A nanobody against a Sphingobium acyl-CoA dehydrogenase family protein

The target is an acyl-CoA dehydrogenase family protein from Sphingobium, or possibly one domain of it: MASQPLSRDATTPSPPPPVSADLLDRITRQLAETAEHYDRSGEFPRANFDLLAREGLIGLTVPRDLGGRGAALSEAIRVLGAVAKGEPSTALILFMTYHYHATPARARNWPQSIYERLAREAVA

The starting nanobody is: QVQLQESGGGLVQAGDSLRLSCTTSGSTSDIVNMGWFRQAPGEEREFGASIYDGGGTDYADSVKGRFTISRDNAKNTVYLQMNSLKAEDTAVYYCAAEDLETALFFGYFAYWGQGTQVTVSS

In silico complex, binder last:
Amino acid sequence: MASQPLSRDATTPSPPPPVSADLLDRITRQLAETAEHYDRSGEFPRANFDLLAREGLIGLTVPRDLGGRGAALSEAIRVLGAVAKGEPSTALILFMTYHYHATPARARNWPQSIYERLAREAVA
Amino acid sequence: QVQLQESGGGLVQAGDSLRLSCTTSGSTSDIVNMGWFRQAPGEEREFGASIYDGGGTDYADSVKGRFTISRDNAKNTVYLQMNSLKAEDTAVYYCAAEDLETALFFGYFAYWGQGTQVTVSS
Repeated sequence: MASQPLSRDATTPSPPPPVSADLLDRITRQLAETAEHYDRSGEFPRANFDLLAREGLIGLTVPRDLGGRGAALSEAIRVLGAVAKGEPSTALILFMTYHYHATPARARNWPQSIYERLAREAVA
Repeated sequence: QVQLQESGGGLVQAGDSLRLSCTTSGSTSDIVNMGWFRQAPGEEREFGASIYDGGGTDYADSVKGRFTISRDNAKNTVYLQMNSLKAEDTAVYYCAAEDLETALFFGYFAYWGQGTQVTVSS
């Protein structure tokens, strides 16, 4: 077992554990239970995203320094595949979300600038 | 729509423990993730820890093993227990929250508290 540096100054943060196959199988099954309903109704599949959020999968590709899991493309595709097997329209939306979150400058800059303003006002 | 209020900061000695609290109010039903970030003087903001709606947690390598994030849903409060504090933990600590709609379509960690100062003297 290779040891990792314990300090925050490590050049590369440890990657998070991969999403478990058991969790992905459960997601596929649960999404499939309502897939015909969403296909027929065309309504936004809110419950599917509630499930994904409970498991921490919405921020999968958000960089680690912004509080996400920082997952690589291969991990994102693995999760998207399981979601798509269950309910394809959820996977399509989630793909766009993962792509957007992986675009680092915009997400990082907006929270940073608000943070800096609020910190200055709190000290004053 | 969502307000966050931190408390529990202060001045402590290296090796001490401190517990930060973050209470949420407003339209809290869609909050799917809460976390703590910190910013030392002259440095960029750094992720510390987060807790998902389902209870799963995540930690930055720099605090793993020393800090614990937890939640009391009855009080709409998230805690950061900080043990074995070091001088390099000196920072303003910010509570942050993410709702589902913002996370899906606009960005990540959209709501922020005002921050609480933690100072660790050697």

All structures and binding outcomes here are computed, not measured. Numbering is sequential along each chain and follows no antibody scheme.

The starting design lays CDR3 across a largely hydrophobic surface. Its Leu100 and Leu104 meet target Phe49 and Ile58, its Phe105 meets target Phe44 and Ile93, and its backbone hydrogen-bonds to target Thr97 and His101. Binder Asp30 and Asp58 form salt bridges with target Arg46 and Arg64, respectively, while framework Phe37 and Phe47 rest against the target's Asp65–Gly67 loop. This design is the baseline until a variant improves on it.

1. Variant p.Asp58Asn/p.Leu104Met alters the CDR2 partner of target Arg64 and the leucine against target Phe49 and Ile58. Predicted affinity stays about the same, so neither replacement is kept. In a shifted pose, Asn58 hydrogen-bonds to the backbone of target Gly67 and Gly68, while Met104 retains the leucine's contacts and adds a backbone hydrogen bond to target His101. Binder Asp61 takes over the salt bridge, which may offset the lost charge.

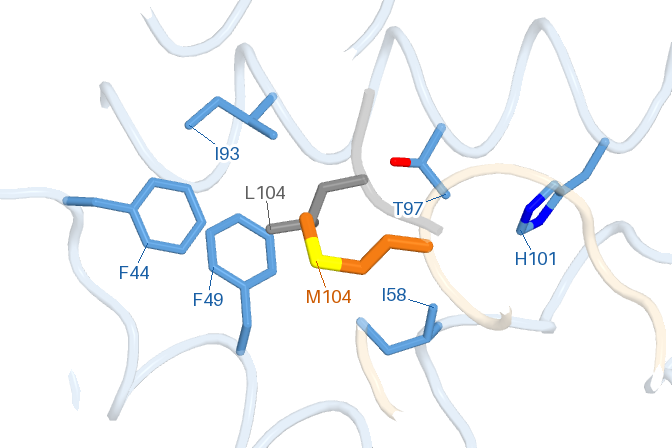
Replacement p.Leu104Met near target Phe49, Ile58 and His101, with the old side chain gray, the new one orange and target residues blue. These views use one predicted model apiece and draw its polar contacts as dashes; the discussion ignores those that don't recur across predictions.

2. Variant p.Gly56Ile/p.Leu104Met combines the same methionine with a replacement at a CDR2 glycine that has no lasting target contact. In the model, the pair seems highly unfavorable to binding. No reliable pose emerges, so contacts cannot apportion the loss.

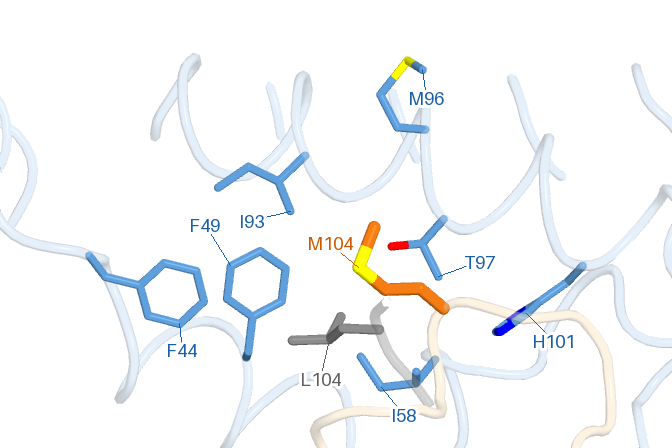
Replacement p.Leu104Met, overlaid on the baseline pose, near target Phe49, Ile58 and Met96.

3. Variant p.Leu104Met changes only the leucine lying against target Phe49 and Ile58. It is predicted to be a much weaker binder than the baseline, and its placement is uncertain. Flexible methionine may fit less well than branched leucine, although its tolerance alongside binder Asn58 suggests that the cost depends on context.

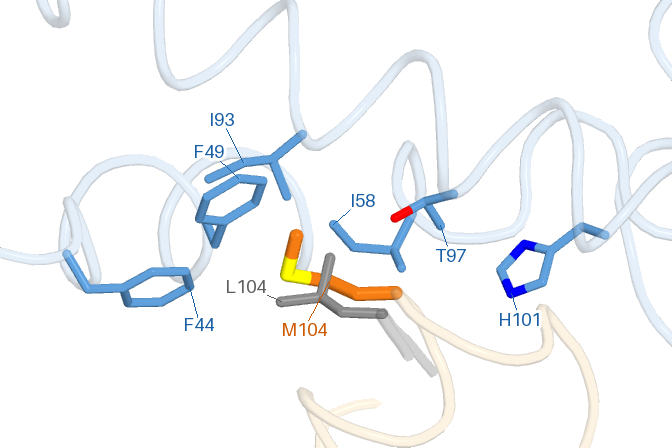
Replacement p.Leu104Met, overlaid on the baseline pose, near target Phe49, Ile58 and Thr97.

4. Variant p.Leu100Phe/p.Leu104Met replaces both leucines that share target Phe49 and Ile58. It is predicted to be highly detrimental to binding. The complex has no dependable geometry, and the added aromatic ring apparently does not compensate for the methionine.

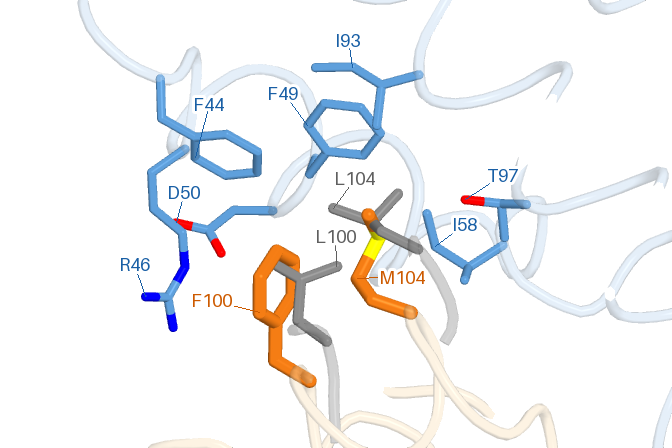
Replacements p.Leu100Phe/p.Leu104Met near target Arg46, Phe49 and Ile58.

5. Variant p.Gly56Ile/p.Leu100Phe enlarges the unengaged glycine and the leucine touching target Arg46, Phe49 and Ile58. According to the prediction, it binds far worse than the baseline. Added bulk may be responsible, but there is no trustworthy pose to show where.

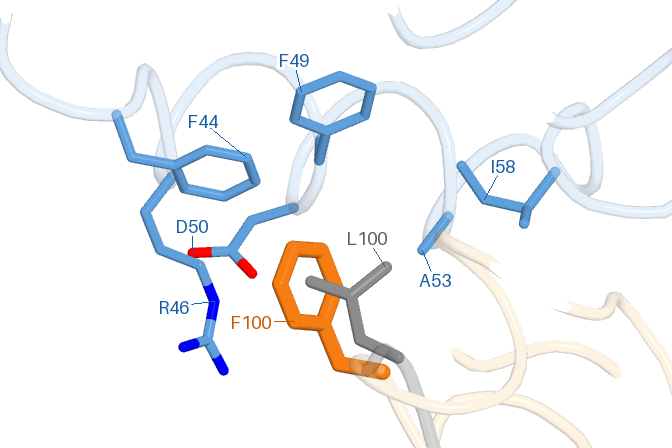
Replacement p.Leu100Phe, overlaid on the baseline pose, near target Arg46, Phe49 and Ala53.

6. Variant p.Leu104Gln/p.Phe106Trp replaces the leucine on target Phe49 and Ile58 and a phenylalanine that grazes target Tyr100. Predicted affinity falls sharply, and the binding mode is unresolved. A polar amide plausibly suits the hydrophobic patch poorly, though the larger tryptophan may also contribute.

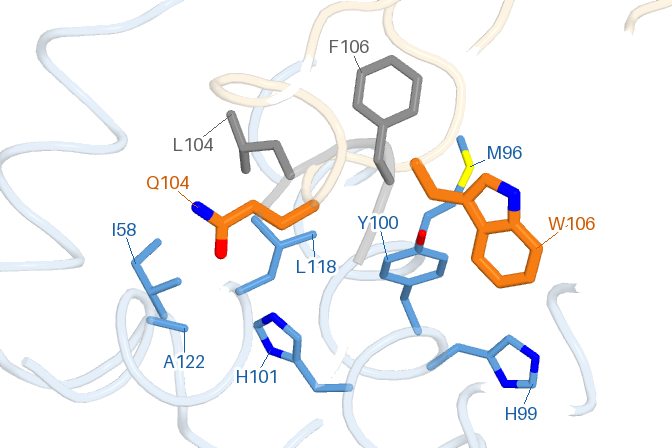
Replacements p.Leu104Gln/p.Phe106Trp near target Ile58, Tyr100 and His101.

7. Variant p.Leu100Phe isolates the replacement of the leucine beside target Arg46, Phe49 and Ile58. As modelled, it seems strongly unfavorable to binding. No clear pose results; a rigid, flat ring may be the wrong shape for this site despite being hydrophobic.

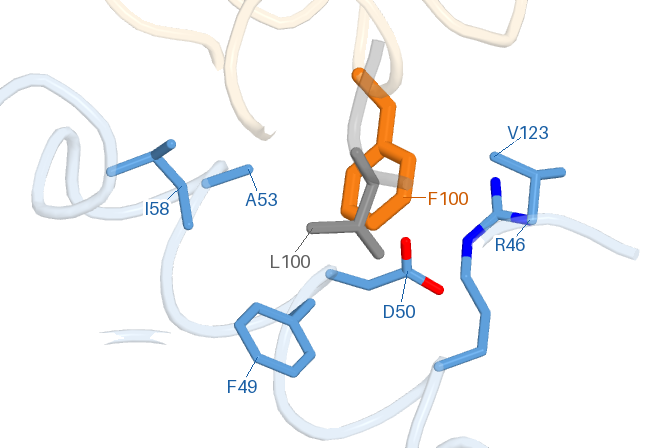
Replacement p.Leu100Phe near target Arg46, Phe49 and Ile58.

8. Variant p.Asp53Glu lengthens a CDR2 acid that rests against target Arg54. It is predicted to be neither appreciably stronger nor weaker, and the baseline stands. Glu53 only brushes that arginine, and binder Gly54 loses its backbone hydrogen bond to it. A new contact between binder Glu101 and target Val123 may balance these losses.

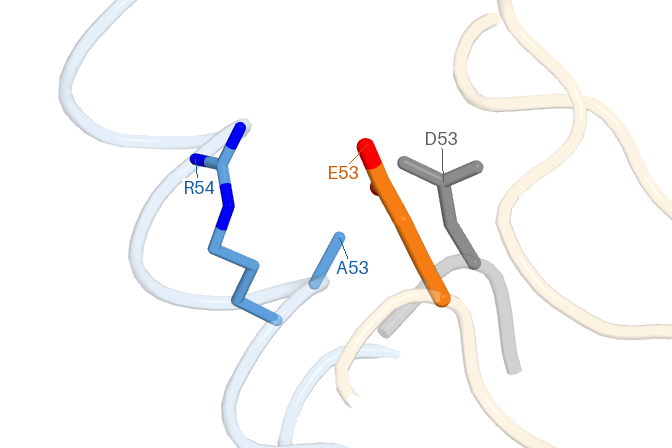
Replacement p.Asp53Glu beside target Ala53 and Arg54.

9. Variant p.Asp30Val puts a small hydrophobic residue in place of the CDR1 acid paired with target Arg46. It is predicted to be very detrimental to binding. The nanobody cannot be placed reliably, probably because valine cannot sustain the salt bridge.

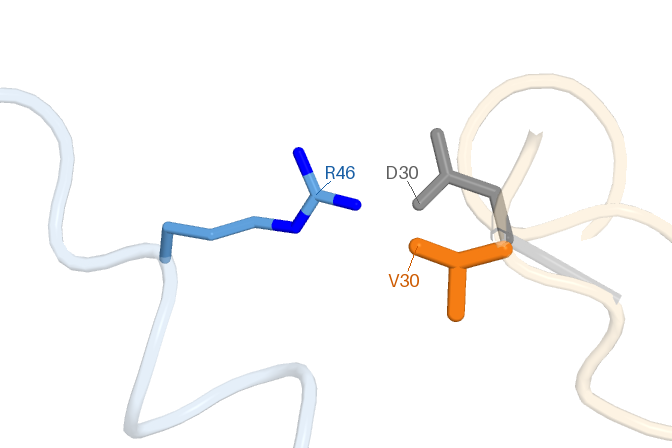
Replacement p.Asp30Val, overlaid on the baseline pose, beside target Arg46.

10. Variant p.Asp30Ile exchanges the same partner of target Arg46 for a larger hydrophobic residue. According to the prediction, it binds far worse than the baseline. The pose is again uncertain, suggesting that extra nonpolar surface is no substitute for the charge.

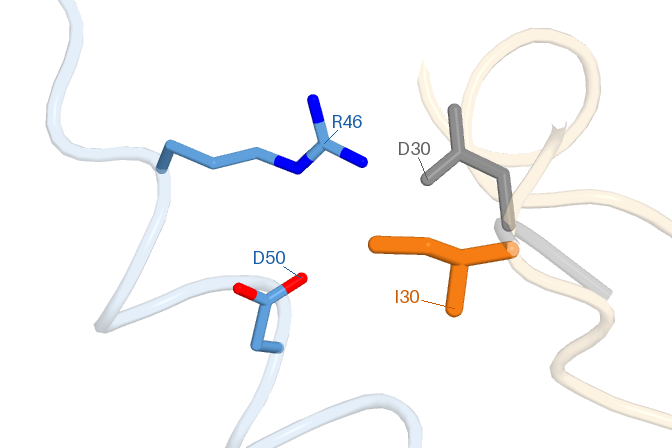
Replacement p.Asp30Ile, overlaid on the baseline pose, near target Arg46 and Asp50.

11. Variant p.Val32Trp/p.Asp58Tyr places aromatics where valine touches target Ala53 and aspartate pairs with target Arg64. Predicted affinity goes down. Without a dependable pose, crowding by tryptophan and poor accommodation of tyrosine both remain possible causes.

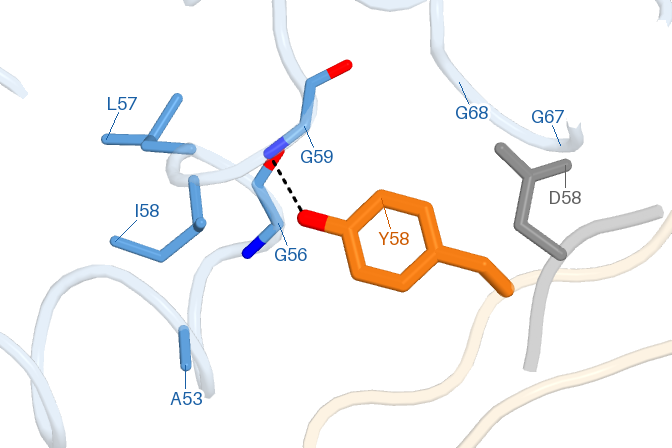
Replacement p.Asp58Tyr near target Gly56, Gly67 and Gly68.

12. Variant p.Asp58Asn/p.Phe106Leu neutralizes the partner of target Arg64 and shrinks the residue skimming target Tyr100. In the model, the pair seems favorable to binding, and it becomes the baseline. The pose shifts: Asn58 hydrogen-bonds to the backbone of target Gly68, while Leu106 still only grazes the tyrosine. Binder Phe105 reaches target Leu118, and binder Leu100 leaves target Ile58. The gain may come from this reseating, but neither replacement can be credited alone.

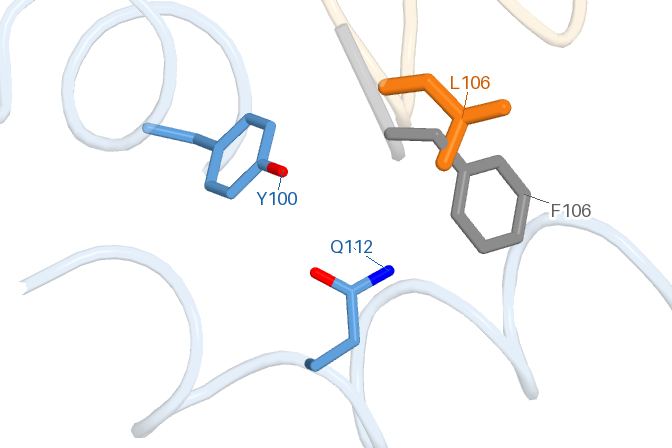
Replacement p.Phe106Leu near target Tyr100 and Gln112, with the old binder overlaid on the new pose.

13. Variant p.Tyr52Arg replaces a CDR2 ring lying against target Gly56. It is predicted to be the stronger binder and becomes the baseline. Arg52 keeps that contact and hydrogen-bonds to the backbone of target Arg54, while binder Phe47 gains contact with target Leu66. These gains seem to outweigh the nearby positive charge of target Arg69 and the hydrogen bonds lost from binder Gly54 and Asn58 to target Arg54 and Gly68.

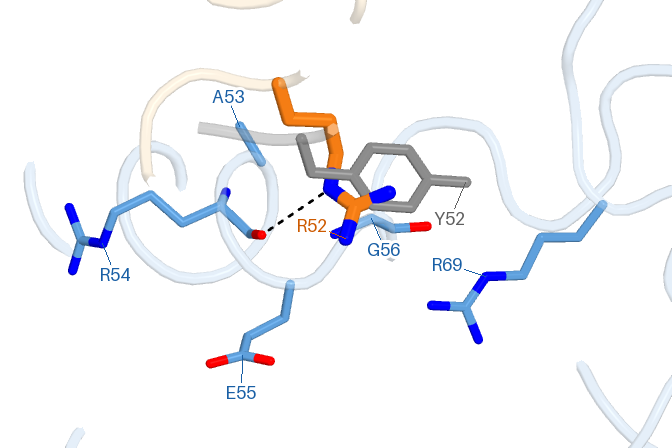
Replacement p.Tyr52Arg near target Arg54, Gly56 and Arg69.

14. Variant p.Gly107Arg adds a long, charged side chain at a CDR3 glycine in marginal contact with target Val62, Tyr100 and His101. It is predicted to benefit binding and is carried forward. Arg107 finds no persistent partner, but binder Leu100, Phe105 and Tyr108 gain contacts with target Ile58, Ile93 and Gly59, respectively. The effect may be indirect, with the loss of glycine's flexibility helping to seat the loop.

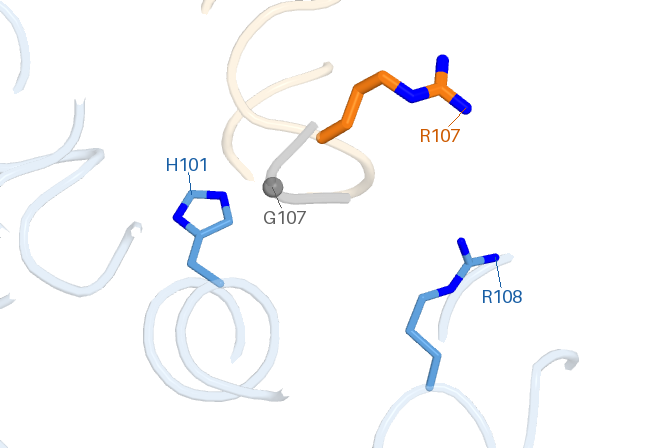
Replacement p.Gly107Arg near target His101 and Arg108.

15. Variant p.Arg52Tyr/p.Gly56Ile restores tyrosine where arginine engages target Arg54 and Gly56, and enlarges the binder's own unengaged Gly56. According to the prediction, it binds far worse than the baseline. Tyr52 touches target Gly56 and Ile56 meets target Glu55, but the pose shifts. Although binder Tyr59 gains a hydrogen bond to target Arg64, those to target Asp65, Gly67 and Tyr100 disappear. These losses may explain the decline, which cannot be assigned to one replacement.

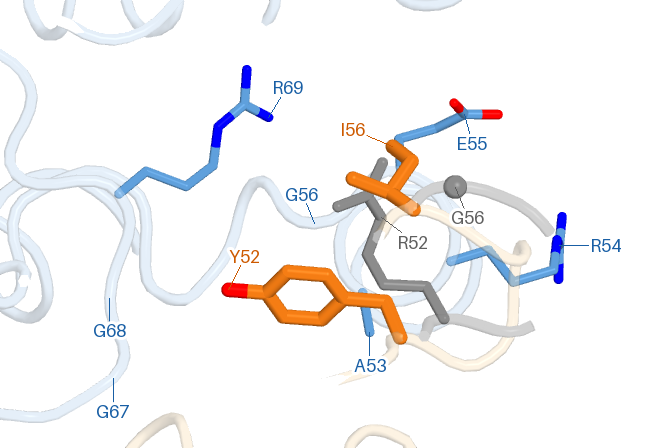
Replacements p.Arg52Tyr/p.Gly56Ile near target Arg54, Glu55 and Gly56.

16. Variant p.Leu100Phe, now made in the current baseline, replaces the leucine against target Arg46, Phe49 and Ile58. Predicted affinity drops steeply. The ring trades target Ile58 for target Phe44, and binder Leu104 gains packing against target Thr97. Since variant 12 also loses the Ile58 contact yet improves, the ring's shape is a likelier cause than that loss alone.

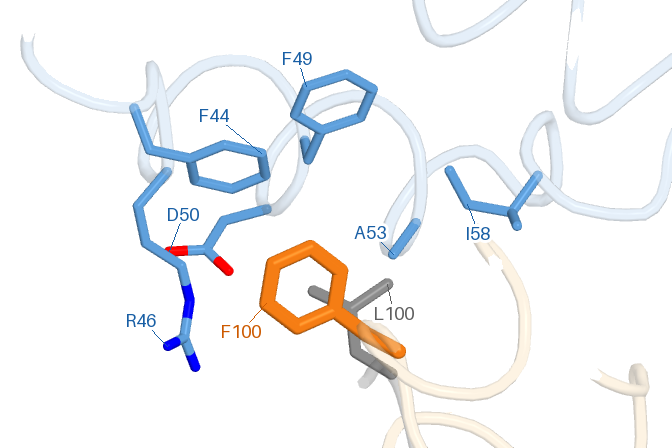
Replacement p.Leu100Phe near target Phe44, Phe49 and Ile58.

The best design is variant 14, which carries p.Tyr52Arg/p.Asp58Asn/p.Phe106Leu/p.Gly107Arg. It is predicted to bind far better than the starting nanobody, with moderate confidence in the modelled interface.

Its sequence is: QVQLQESGGGLVQAGDSLRLSCTTSGSTSDIVNMGWFRQAPGEEREFGASIRDGGGTNYADSVKGRFTISRDNAKNTVYLQMNSLKAEDTAVYYCAAEDLETALFLRYFAYWGQGTQVTVSS

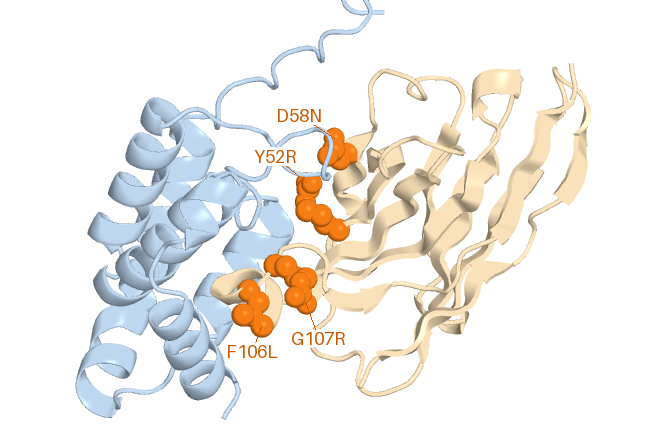
The final complex, with the target pale blue, the binder pale orange and the side chains that differ from the start as orange spheres.

The predictions favor a hydrophobic CDR3 surrounded by polar anchors. Binder positions 100 and 104 are best served by leucines over target Phe49 and Ile58, with binder Phe105 against target Ile93 and Leu118. Binder position 30 favors an acid facing target Arg46. In CDR2, the preferred Arg52 and Asn58 offer hydrogen bonds to the target backbone, though the gain with Asn58 comes jointly with binder Leu106. Arginine is preferred to glycine at binder position 107, perhaps for loop shape. The predictions argue against valine or isoleucine at binder position 30, phenylalanine at 100 and methionine alone at 104. Isoleucine at 56, glutamine at 104 and larger aromatics at 32, 58 and 106 are also suspect, but appear only in combinations.